Editing an antibody Fv against a bacterial MarR family transcriptional regulator

The target, a DNA-binding MarR family transcriptional regulator (its residues carry no prefix): MLSLTNISIVIYVGLMENVASIMADISRLMRRAFDARARTIGVTRPQWQVLTVLKRNEGVNQGGLADLLDVEPITVCRMVDRLQDAGLVERRADAADRRSWRLHLTPKASALLDDLRPMGEGLIEEALEGIAPADRERFLALLLTVRQNLSRPATQGAIVHG

The starting Fv (heavy and light chain residues prefixed H: and L:, each chain numbered sequentially): VH: EVQLVESGGGLVQPGGSLRLSCAASGFDVSIYQMHWVRQAPGKGLEWVGLIGVLRDSIIYDPKFQDRATISADNSKNTAYLQMNSLRAEDTAVYYCARIDISGRDYWGQGTLVTVSS VL: DIQMTQSPSSLSASVGDRVTITCRASRDINKLLNWYQQKPGKAPKVLIYYANKLAEGVPSRFSGSGSGTDYTLTISSLQPEDFATYYCLQYGSDPYTFGQGTKVEIK

Modelled complex:
Amino acid sequence: MLSLTNISIVIYVGLMENVASIMADISRLMRRAFDARARTIGVTRPQWQVLTVLKRNEGVNQGGLADLLDVEPITVCRMVDRLQDAGLVERRADAADRRSWRLHLTPKASALLDDLRPMGEGLIEEALEGIAPADRERFLALLLTVRQNLSRPATQGAIVHG
Amino acid sequence: EVQLVESGGGLVQPGGSLRLSCAASGFDVSIYQMHWVRQAPGKGLEWVGLIGVLRDSIIYDPKFQDRATISADNSKNTAYLQMNSLRAEDTAVYYCARIDISGRDYWGQGTLVTVSS
Amino acid sequence: DIQMTQSPSSLSASVGDRVTITCRASRDINKLLNWYQQKPGKAPKVLIYYANKLAEGVPSRFSGSGSGTDYTLTISSLQPEDFATYYCLQYGSDPYTFGQGTKVEIK
Repeated sequence: MLSLTNISIVIYVGLMENVASIMADISRLMRRAFDARARTIGVTRPQWQVLTVLKRNEGVNQGGLADLLDVEPITVCRMVDRLQDAGLVERRADAADRRSWRLHLTPKASALLDDLRPMGEGLIEEALEGIAPADRERFLALLLTVRQNLSRPATQGAIVHG
Repeated sequence: EVQLVESGGGLVQPGGSLRLSCAASGFDVSIYQMHWVRQAPGKGLEWVGLIGVLRDSIIYDPKFQDRATISADNSKNTAYLQMNSLRAEDTAVYYCARIDISGRDYWGQGTLVTVSS
Repeated sequence: DIQMTQSPSSLSASVGDRVTITCRASRDINKLLNWYQQKPGKAPKVLIYYANKLAEGVPSRFSGSGSGTDYTLTISSLQPEDFATYYCLQYGSDPYTFGQGTKVEIK
């Protein structure tokens, strides 16, 4: 049973532009702009995301990759299978856990990512046009704080002393 | 070194068919988009279509869609353009290319198709 | 389909001249446009990508500008090796379309 206060809060938030609605709009606009530019390349945006996350996290297992991408493990498995078949990702045996595979980029994937880097940098430069370099640094720092806040477990005992 | 080599051109009678090949070396065709572009003698460049194997995408200019088929064979690192119902106006040099937003294009030398009785 | 209107279709110029070539798209292509140079008997060579970015190895006398529907290739000081035919290519919408070309001839 919804109270009148709860209903009013939901309606009020939904009618006003706030940080959440603006960030959602920005994410949608960035995705659309990326997809338009990426029409000329040989990988999809999800495939590109897997490759870039692996570049920063070489040796992560599939469970770790699923966590980093915030997708279901079966989805990651299918994506890694496809990318491995294309010669972009390889699975290496984990000496410490035979049931686990460590994921690595191939040289072919590194070359592809080098070709794609200017596209991503160009999109970011366009989105941040008119913003001074110092303000861009502050903006990034604030966004990282927001991401960190949203990534914390609701009941993290180490943070709550009482 | 990246190279693209087209082959399969030649003389074809009107109404005939042929299949052009684009053999790639120095990179894997399956992880890039491969384009076909043609140029009639003394005329401008005309885009025919593309294939992106990894992204499952094949796109044609509508004027060719009913009679052109673009495909690739990953084991041979080769892209193909099949053209049917050829006419005199299809006489052109046919190029394959890797065209990227990164500004690093690679083009083959072209293969001449002549449609004449 | 996006129509690309390239102008002029030809021009005559002298070494050292500033040359401008324009392409107009029938709809907004969001800077998704390349400029190509082609010499007789050769495949096209990319000069400018994403409307205004200089391709690797291309001399700085070449530049591109524009947004929306109107785009320009500029050669700031024409050199003997620049006599060629120039094409724009839009890739903002399928199918990709070339302009009809601009032939740059020696005066």

All structures and binding changes here are computed predictions, not laboratory measurements.

Step 1. Could H:L54→F + L:L32→F + L:G92→I boost the binder's affinity for the target? No, predicted binding falls sharply. In the baseline, H:L54 in CDR-H2 nestles against V43, Q47, R82 and A86, L:L32 in CDR-L1 rests on A36, and L:G92 in CDR-L3 grazes R39. The variant cannot be placed reliably on the target. All three replacements add bulk, so crowding is plausible, but no single edit can be blamed.

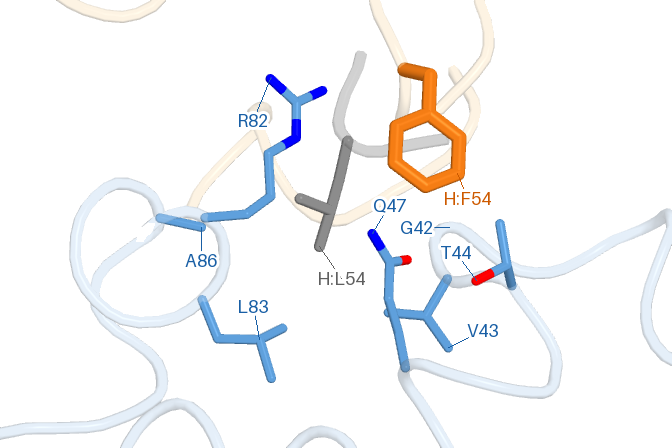
H:L54→F laid onto the baseline pose near target V43, Q47, R82 and A86, with the old side chain gray, the new one orange and target residues blue. Here and below, any dashes link polar atoms that lie close in one sampled model; the text goes by what most predictions agree on, which may be fewer bonds.

Step 2. Is the effect of H:L54→I + H:D56→P + L:Y50→D + L:G92→Y on affinity positive, negative, or null? Strongly negative in the prediction, with no dependable binding mode. Proline cannot keep the salt bridge from H:D56 in CDR-H2 to R82. In CDR-L2, L:Y50 hydrogen-bonds to R37 and E126, and an aspartate there is shorter and might repel E126. Either change could outweigh whatever the other two edits do.

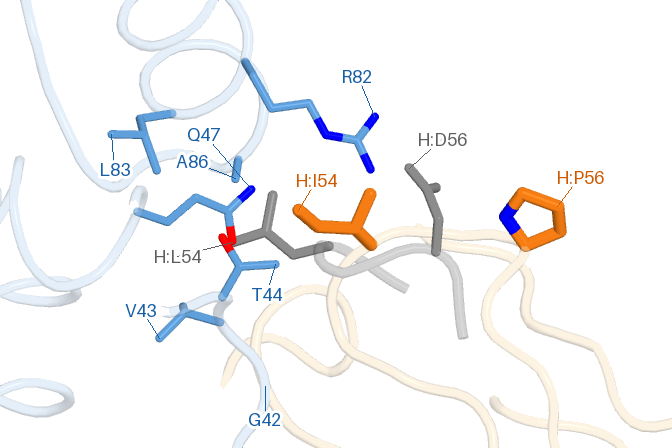
H:L54→I + H:D56→P laid onto the baseline pose near target V43, Q47, R82 and A86.

Step 3. Evaluate H:I31→F + H:D100→G + H:R104→F + L:Y50→F: better binder, worse binder, or equivalent? A far worse binder is predicted, and its placement is uncertain. H:I31 in CDR-H1 fits against L88, K108 and L112, where a ring may be too large. Phenylalanine at L:50 lacks tyrosine's hydrogen-bonding hydroxyl. The CDR-H3 residues H:D100 and H:R104 only brush T40 and D115, respectively, though replacing them could alter the loop's shape.

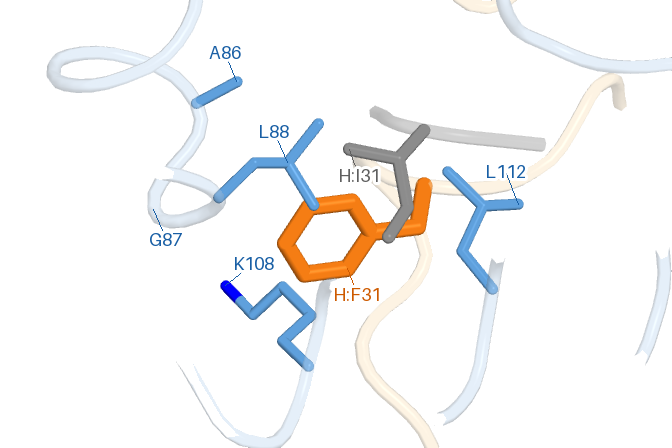
H:I31→F laid onto the baseline pose near target L88, K108 and L112.

Step 4. Does H:L54→T + H:R98→S + H:I99→L confer improved recognition of the target? No, predicted recognition worsens greatly. The Fv adopts a different pose, in which none of the new residues keeps a lasting contact. Gone are the packing of H:L54, the salt bridge from H:R98 in CDR-H3 to D115, and the faint touch of H:I99 on T40. Losing a hydrophobic contact and a charge pair together may unseat the original pose.

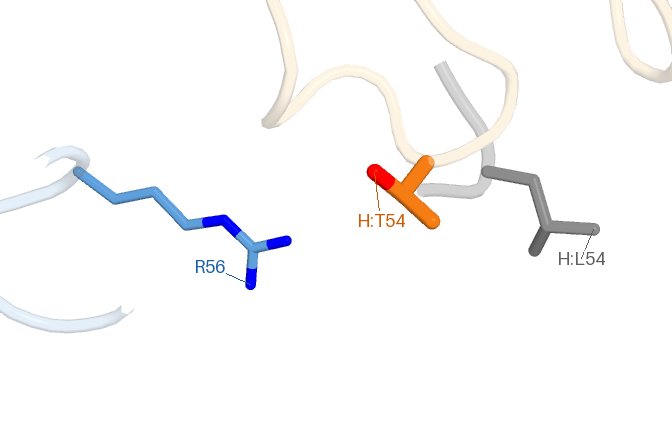
H:L54→T with the old binder laid onto the new pose, near target R56.

Step 5. Could L:D94→G strengthen binding to the target? No, it likely weakens binding a great deal. L:D94 in CDR-L3 forms a salt bridge with R39, and with glycine the model finds no convincing pose. This lone edit shows that the position matters in this baseline, although the cause could be either the missing charge or a more flexible loop.

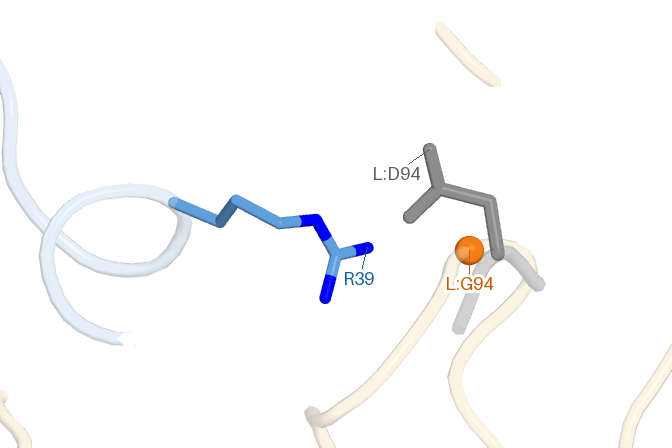
L:D94→G laid onto the baseline pose beside target R39.

Step 6. Is the predicted effect of L:D94→L on affinity positive, negative, or null? Strongly negative, again without a reliable pose. Leucine has roughly aspartate's shape and lacks glycine's flexibility, but it cannot pair with R39. The two results together suggest that this baseline depends on the carboxylate.

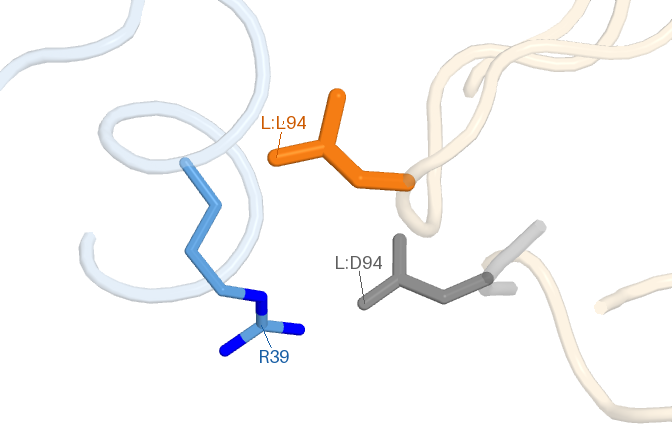
L:D94→L beside target R39.

Step 7. Evaluate H:I31→V + H:L54→M + H:I101→A: better binder, worse binder, or equivalent? Much worse, by prediction, with no trustworthy pose. Valine shortens the side chain facing L88, K108 and L112, and methionine changes the shape presented to R82 and A86. Alanine trims the CDR-H3 residue that lies against R37 and M119. All three stay nonpolar, so keeping the chemical class is no guarantee, and the responsible edit remains unknown.

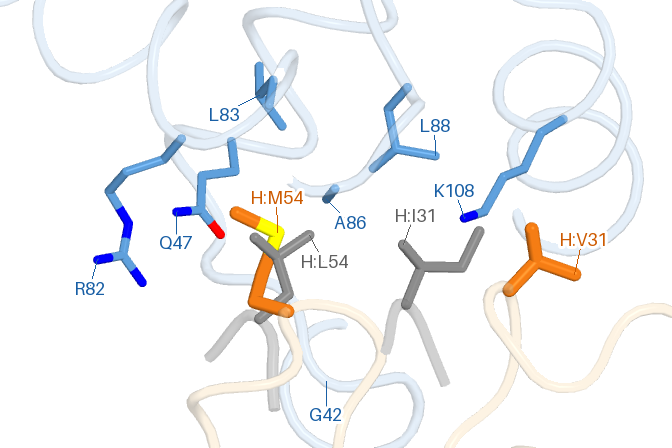
H:L54→M + H:I31→V near target Q47, R82, A86, L88 and K108.

Step 8. Does H:D56→E confer improved recognition of the target? No, computed recognition drops steeply, and the complex no longer settles into a clear arrangement. Glutamate keeps the charge that H:D56 offers R82 but carries it one carbon farther out. The salt bridge or the CDR-H2 loop itself probably requires aspartate's shorter geometry.

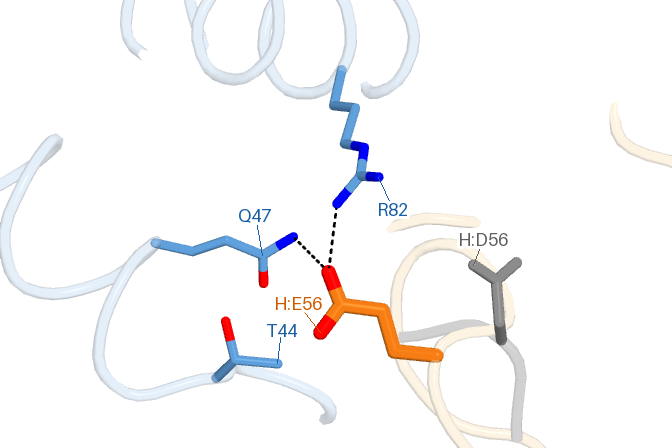
H:D56→E near target T44, Q47 and R82.

Step 9. Could H:D28→T + H:D56→Y + L:S93→I boost affinity for the target? No, a large loss is expected, and the pose is left unresolved. The edits remove the acids behind two salt bridges, from H:D28 in CDR-H1 to K108 and from H:D56 to R82. L:S93 in CDR-L3 only skims R39. Given step 8, the change at H:56 may be enough to explain the result.

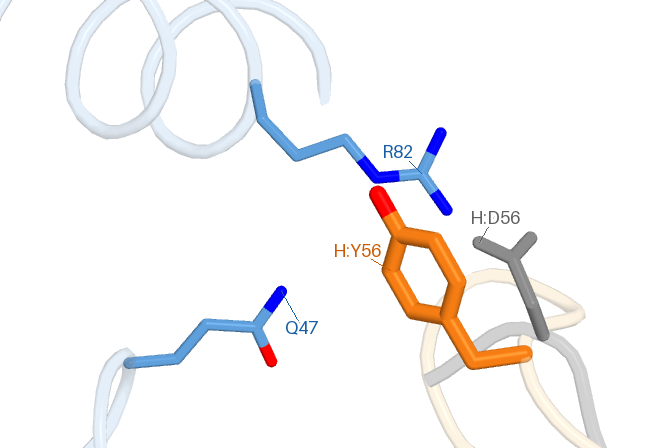
H:D56→Y laid onto the baseline pose near target Q47 and R82.

Step 10. Is the effect of H:I101→G on affinity positive, negative, or null? Positive in the prediction, and this variant becomes the baseline. Glycine gives up isoleucine's packing against R37 and M119 but keeps the backbone hydrogen bond to T40. Two salt bridges appear elsewhere, from H:R104 to D115 and from L:K31 to E126. Removing the side chain may let CDR-H3 settle against the target's helices and bring those charges within reach. It also makes the trimming of H:I101 a less likely culprit in step 7.

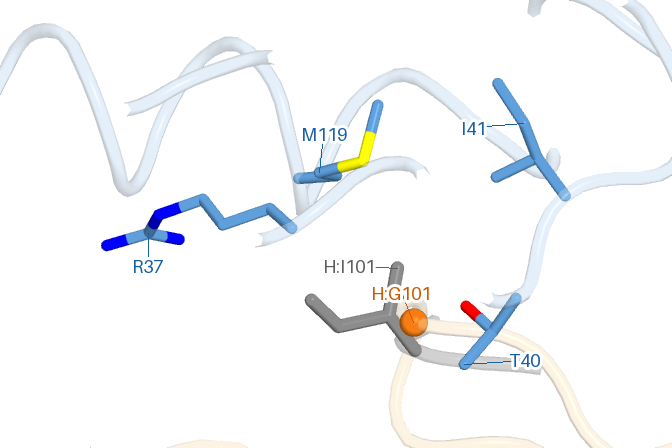
H:I101→G near target R37, T40, I41 and M119.

Step 11. Evaluate H:Y32→R + H:V53→Q + L:N30→D + L:Y91→L: better binder, worse binder, or equivalent? A better binder is predicted, and all four edits carry forward. In CDR-H1, H:R32 still lies against L112 and replaces tyrosine's hydrogen bond to D115 with a salt bridge. In CDR-L1, L:D30 pairs with R37, whereas asparagine only grazed A36. H:Q53 and L:L91 keep their backbone hydrogen bonds to R82 and R39, respectively, which ask little of the side chain. Nearby, H:L54 trades packing on Q47 for L88, and H:Q33 shifts toward G42. Better charge matching may contribute, but the gain belongs to the group.

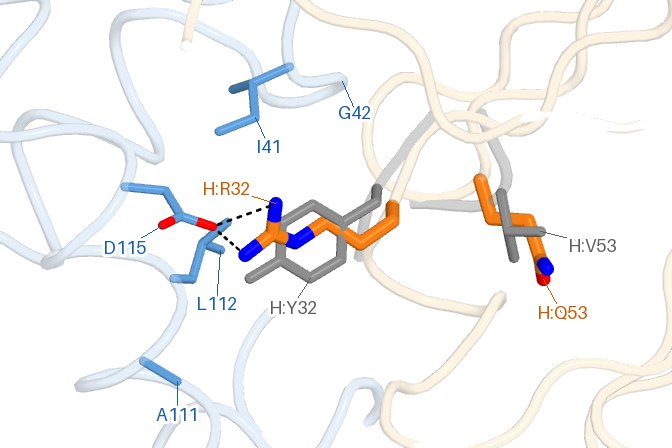
H:Y32→R + H:V53→Q near target I41, G42, L112 and D115.

Step 12. Does H:G101→R + H:S102→V + L:L32→P + L:Y50→N confer improved recognition of the target? No, modelled recognition is far poorer, with no credible pose. Arginine restores bulk at H:101 and puts a positive charge near R37. Valine alters the neighboring contact with M119, and proline may distort CDR-L1 where it meets A36. Asparagine is probably too short to reach both R37 and E126 as L:Y50 does. Any of these could contribute.

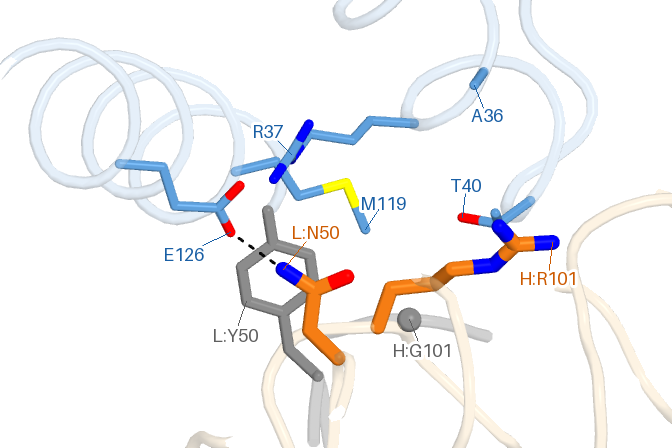
H:G101→R + L:Y50→N near target R37, T40, M119 and E126.

Step 13. Could H:G52→S + H:D100→T + L:G92→Y strengthen binding to the target? Yes, it likely does, and the trio enters the baseline. H:S52 in CDR-H2 hydrogen-bonds to the backbone of G42, in a target loop, where glycine made no lasting contact. H:T100 keeps the contact with I41 while removing a charge beside that nonpolar residue. L:Y92 retains the backbone hydrogen bond to R39 and adds packing on A36. Their separate shares are unknown. The salt bridges from H:R98 to D115 and from L:D94 to R39 disappear, so a contact that seems vital in one baseline can be dispensable in another.

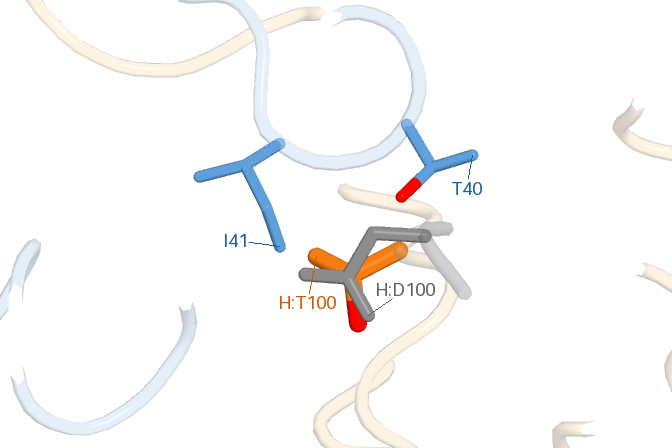
H:D100→T beside target T40 and I41.

Step 14. Is the effect of H:S52→L + H:S102→N + L:L32→Q on affinity positive, negative, or null? Strongly negative as computed, and no pose is well supported. Leucine cannot make serine's hydrogen bond to G42 and may crowd that loop. Asparagine enlarges H:S102, which now rests against D115, and glutamine brings a polar group to the methyl of A36. These are plausible costs, but the step does not separate them.

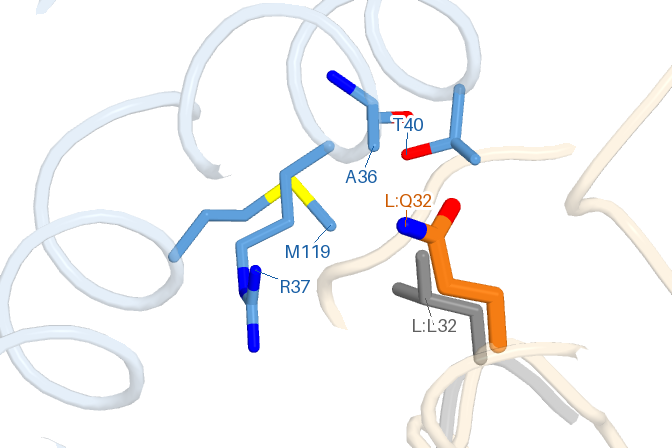
L:L32→Q near target A36, R37, T40 and M119.

Step 15. Evaluate H:G101→S + L:L32→M + L:Y92→I + L:Y96→F: better binder, worse binder, or equivalent? A worse binder is predicted. H:S101 hydrogen-bonds to T40 and presses against it, while L:M32 reaches R37 as well as A36. L:I92 keeps the backbone bond to R39 but loses the packing on A36, and L:F96 in CDR-L3 loses tyrosine's light touch on R39 and T40. Those losses, or renewed crowding at H:101, may outweigh the added contacts.

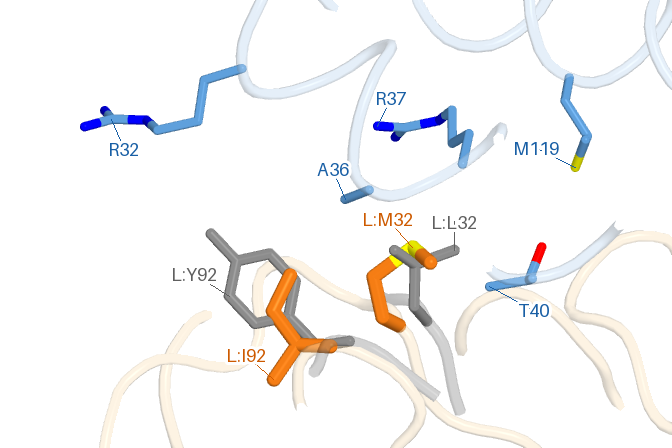
L:L32→M + L:Y92→I near target R32, A36, R37 and T40.

Step 16. Does H:R32→Y confer improved recognition of the target? No, predicted recognition is essentially unchanged, and the baseline keeps arginine. The restored tyrosine lies against L112 and D115 and makes a hydrogen bond to D115 in place of the salt bridge, while a few other contacts shift. Either long side chain can apparently cover the leucine and offer the aspartate a donor. This casts doubt on arginine as the source of the gain in step 11.

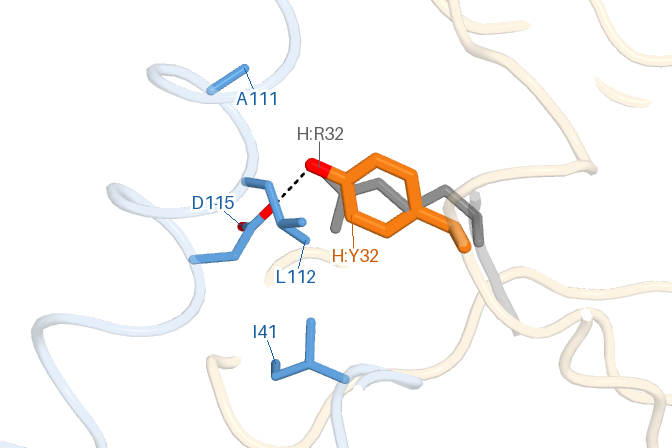
H:R32→Y near target I41, A111, L112 and D115.

Step 17. Could H:T100→L boost affinity for the target? No, binding likely stays about level, so threonine remains. Leucine sits against I41 just as threonine does. H:G101 now bonds to the backbone of T40, and hydrogen bonds appear from H:S102 to D115 and from the backbone of L:D30 to R37, with no clear net benefit. The position seems to need neither threonine's hydroxyl nor leucine's extra bulk.

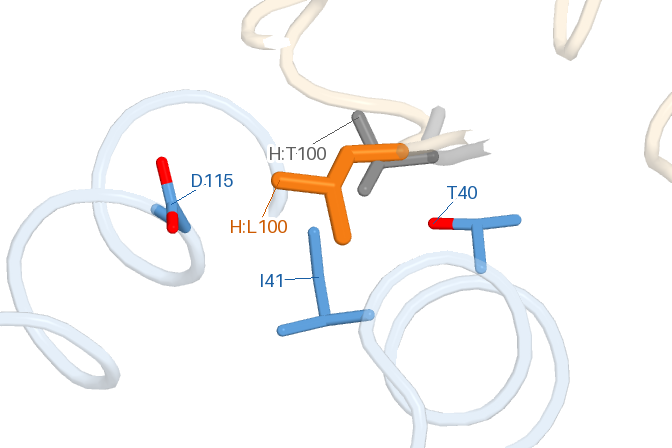
H:T100→L near target T40, I41 and D115.

The best design overall is the one from step 13, which has a confidently modelled interface and is predicted to bind far better than the start. It carries H:Y32→R + H:G52→S + H:V53→Q + H:D100→T + H:I101→G + L:N30→D + L:Y91→L + L:G92→Y.

Its sequence: VH: EVQLVESGGGLVQPGGSLRLSCAASGFDVSIRQMHWVRQAPGKGLEWVGLISQLRDSIIYDPKFQDRATISADNSKNTAYLQMNSLRAEDTAVYYCARITGSGRDYWGQGTLVTVSS VL: DIQMTQSPSSLSASVGDRVTITCRASRDIDKLLNWYQQKPGKAPKVLIYYANKLAEGVPSRFSGSGSGTDYTLTISSLQPEDFATYYCLQLYSDPYTFGQGTKVEIK

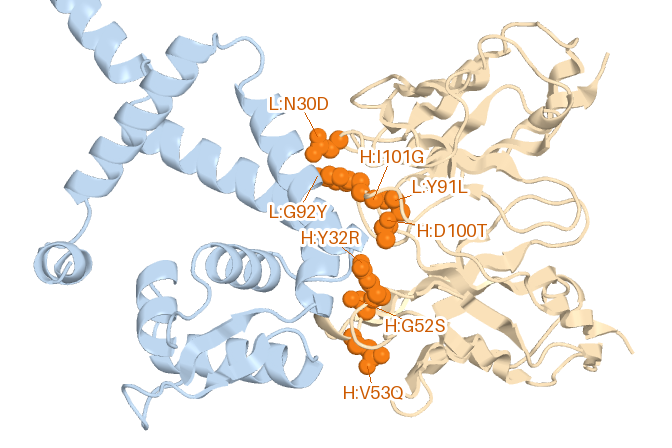
The whole final complex, with the target pale blue, the binder pale orange and the side chains that differ from the start as orange spheres.

The predictions favor a binder that lies close along the target's helix from A36 to I41 and the following loop from G42 to T44. Glycine at H:101, bonded through its backbone to T40, is the only edit shown to help by itself. Around it, L:L32 and L:Y92 cover A36, threonine or leucine at H:100 meets I41, and H:Q33, H:S52 and H:R55 hydrogen-bond to the target backbone at R39, G42 and V43, respectively.

The favored design also answers the surrounding charges. It places acids at H:28 and L:30 for K108 and R37, and bases at H:104 and L:31 for D115 and E126. Arginine or tyrosine at H:32 spans L112 and D115, L:Y50 links R37 and E126, and the aliphatic H:I31 and H:L54 meet L88.

The predictions argue against bulk at H:101 and against replacing H:D56 or L:D94. Both aspartates were sensitive to single edits in the starting design, though neither salt bridge is among the final design's main contacts. Every variant that changed H:L54, L:L32 or L:Y50 also fared worse, but always alongside other edits, so keeping those three is a weaker recommendation.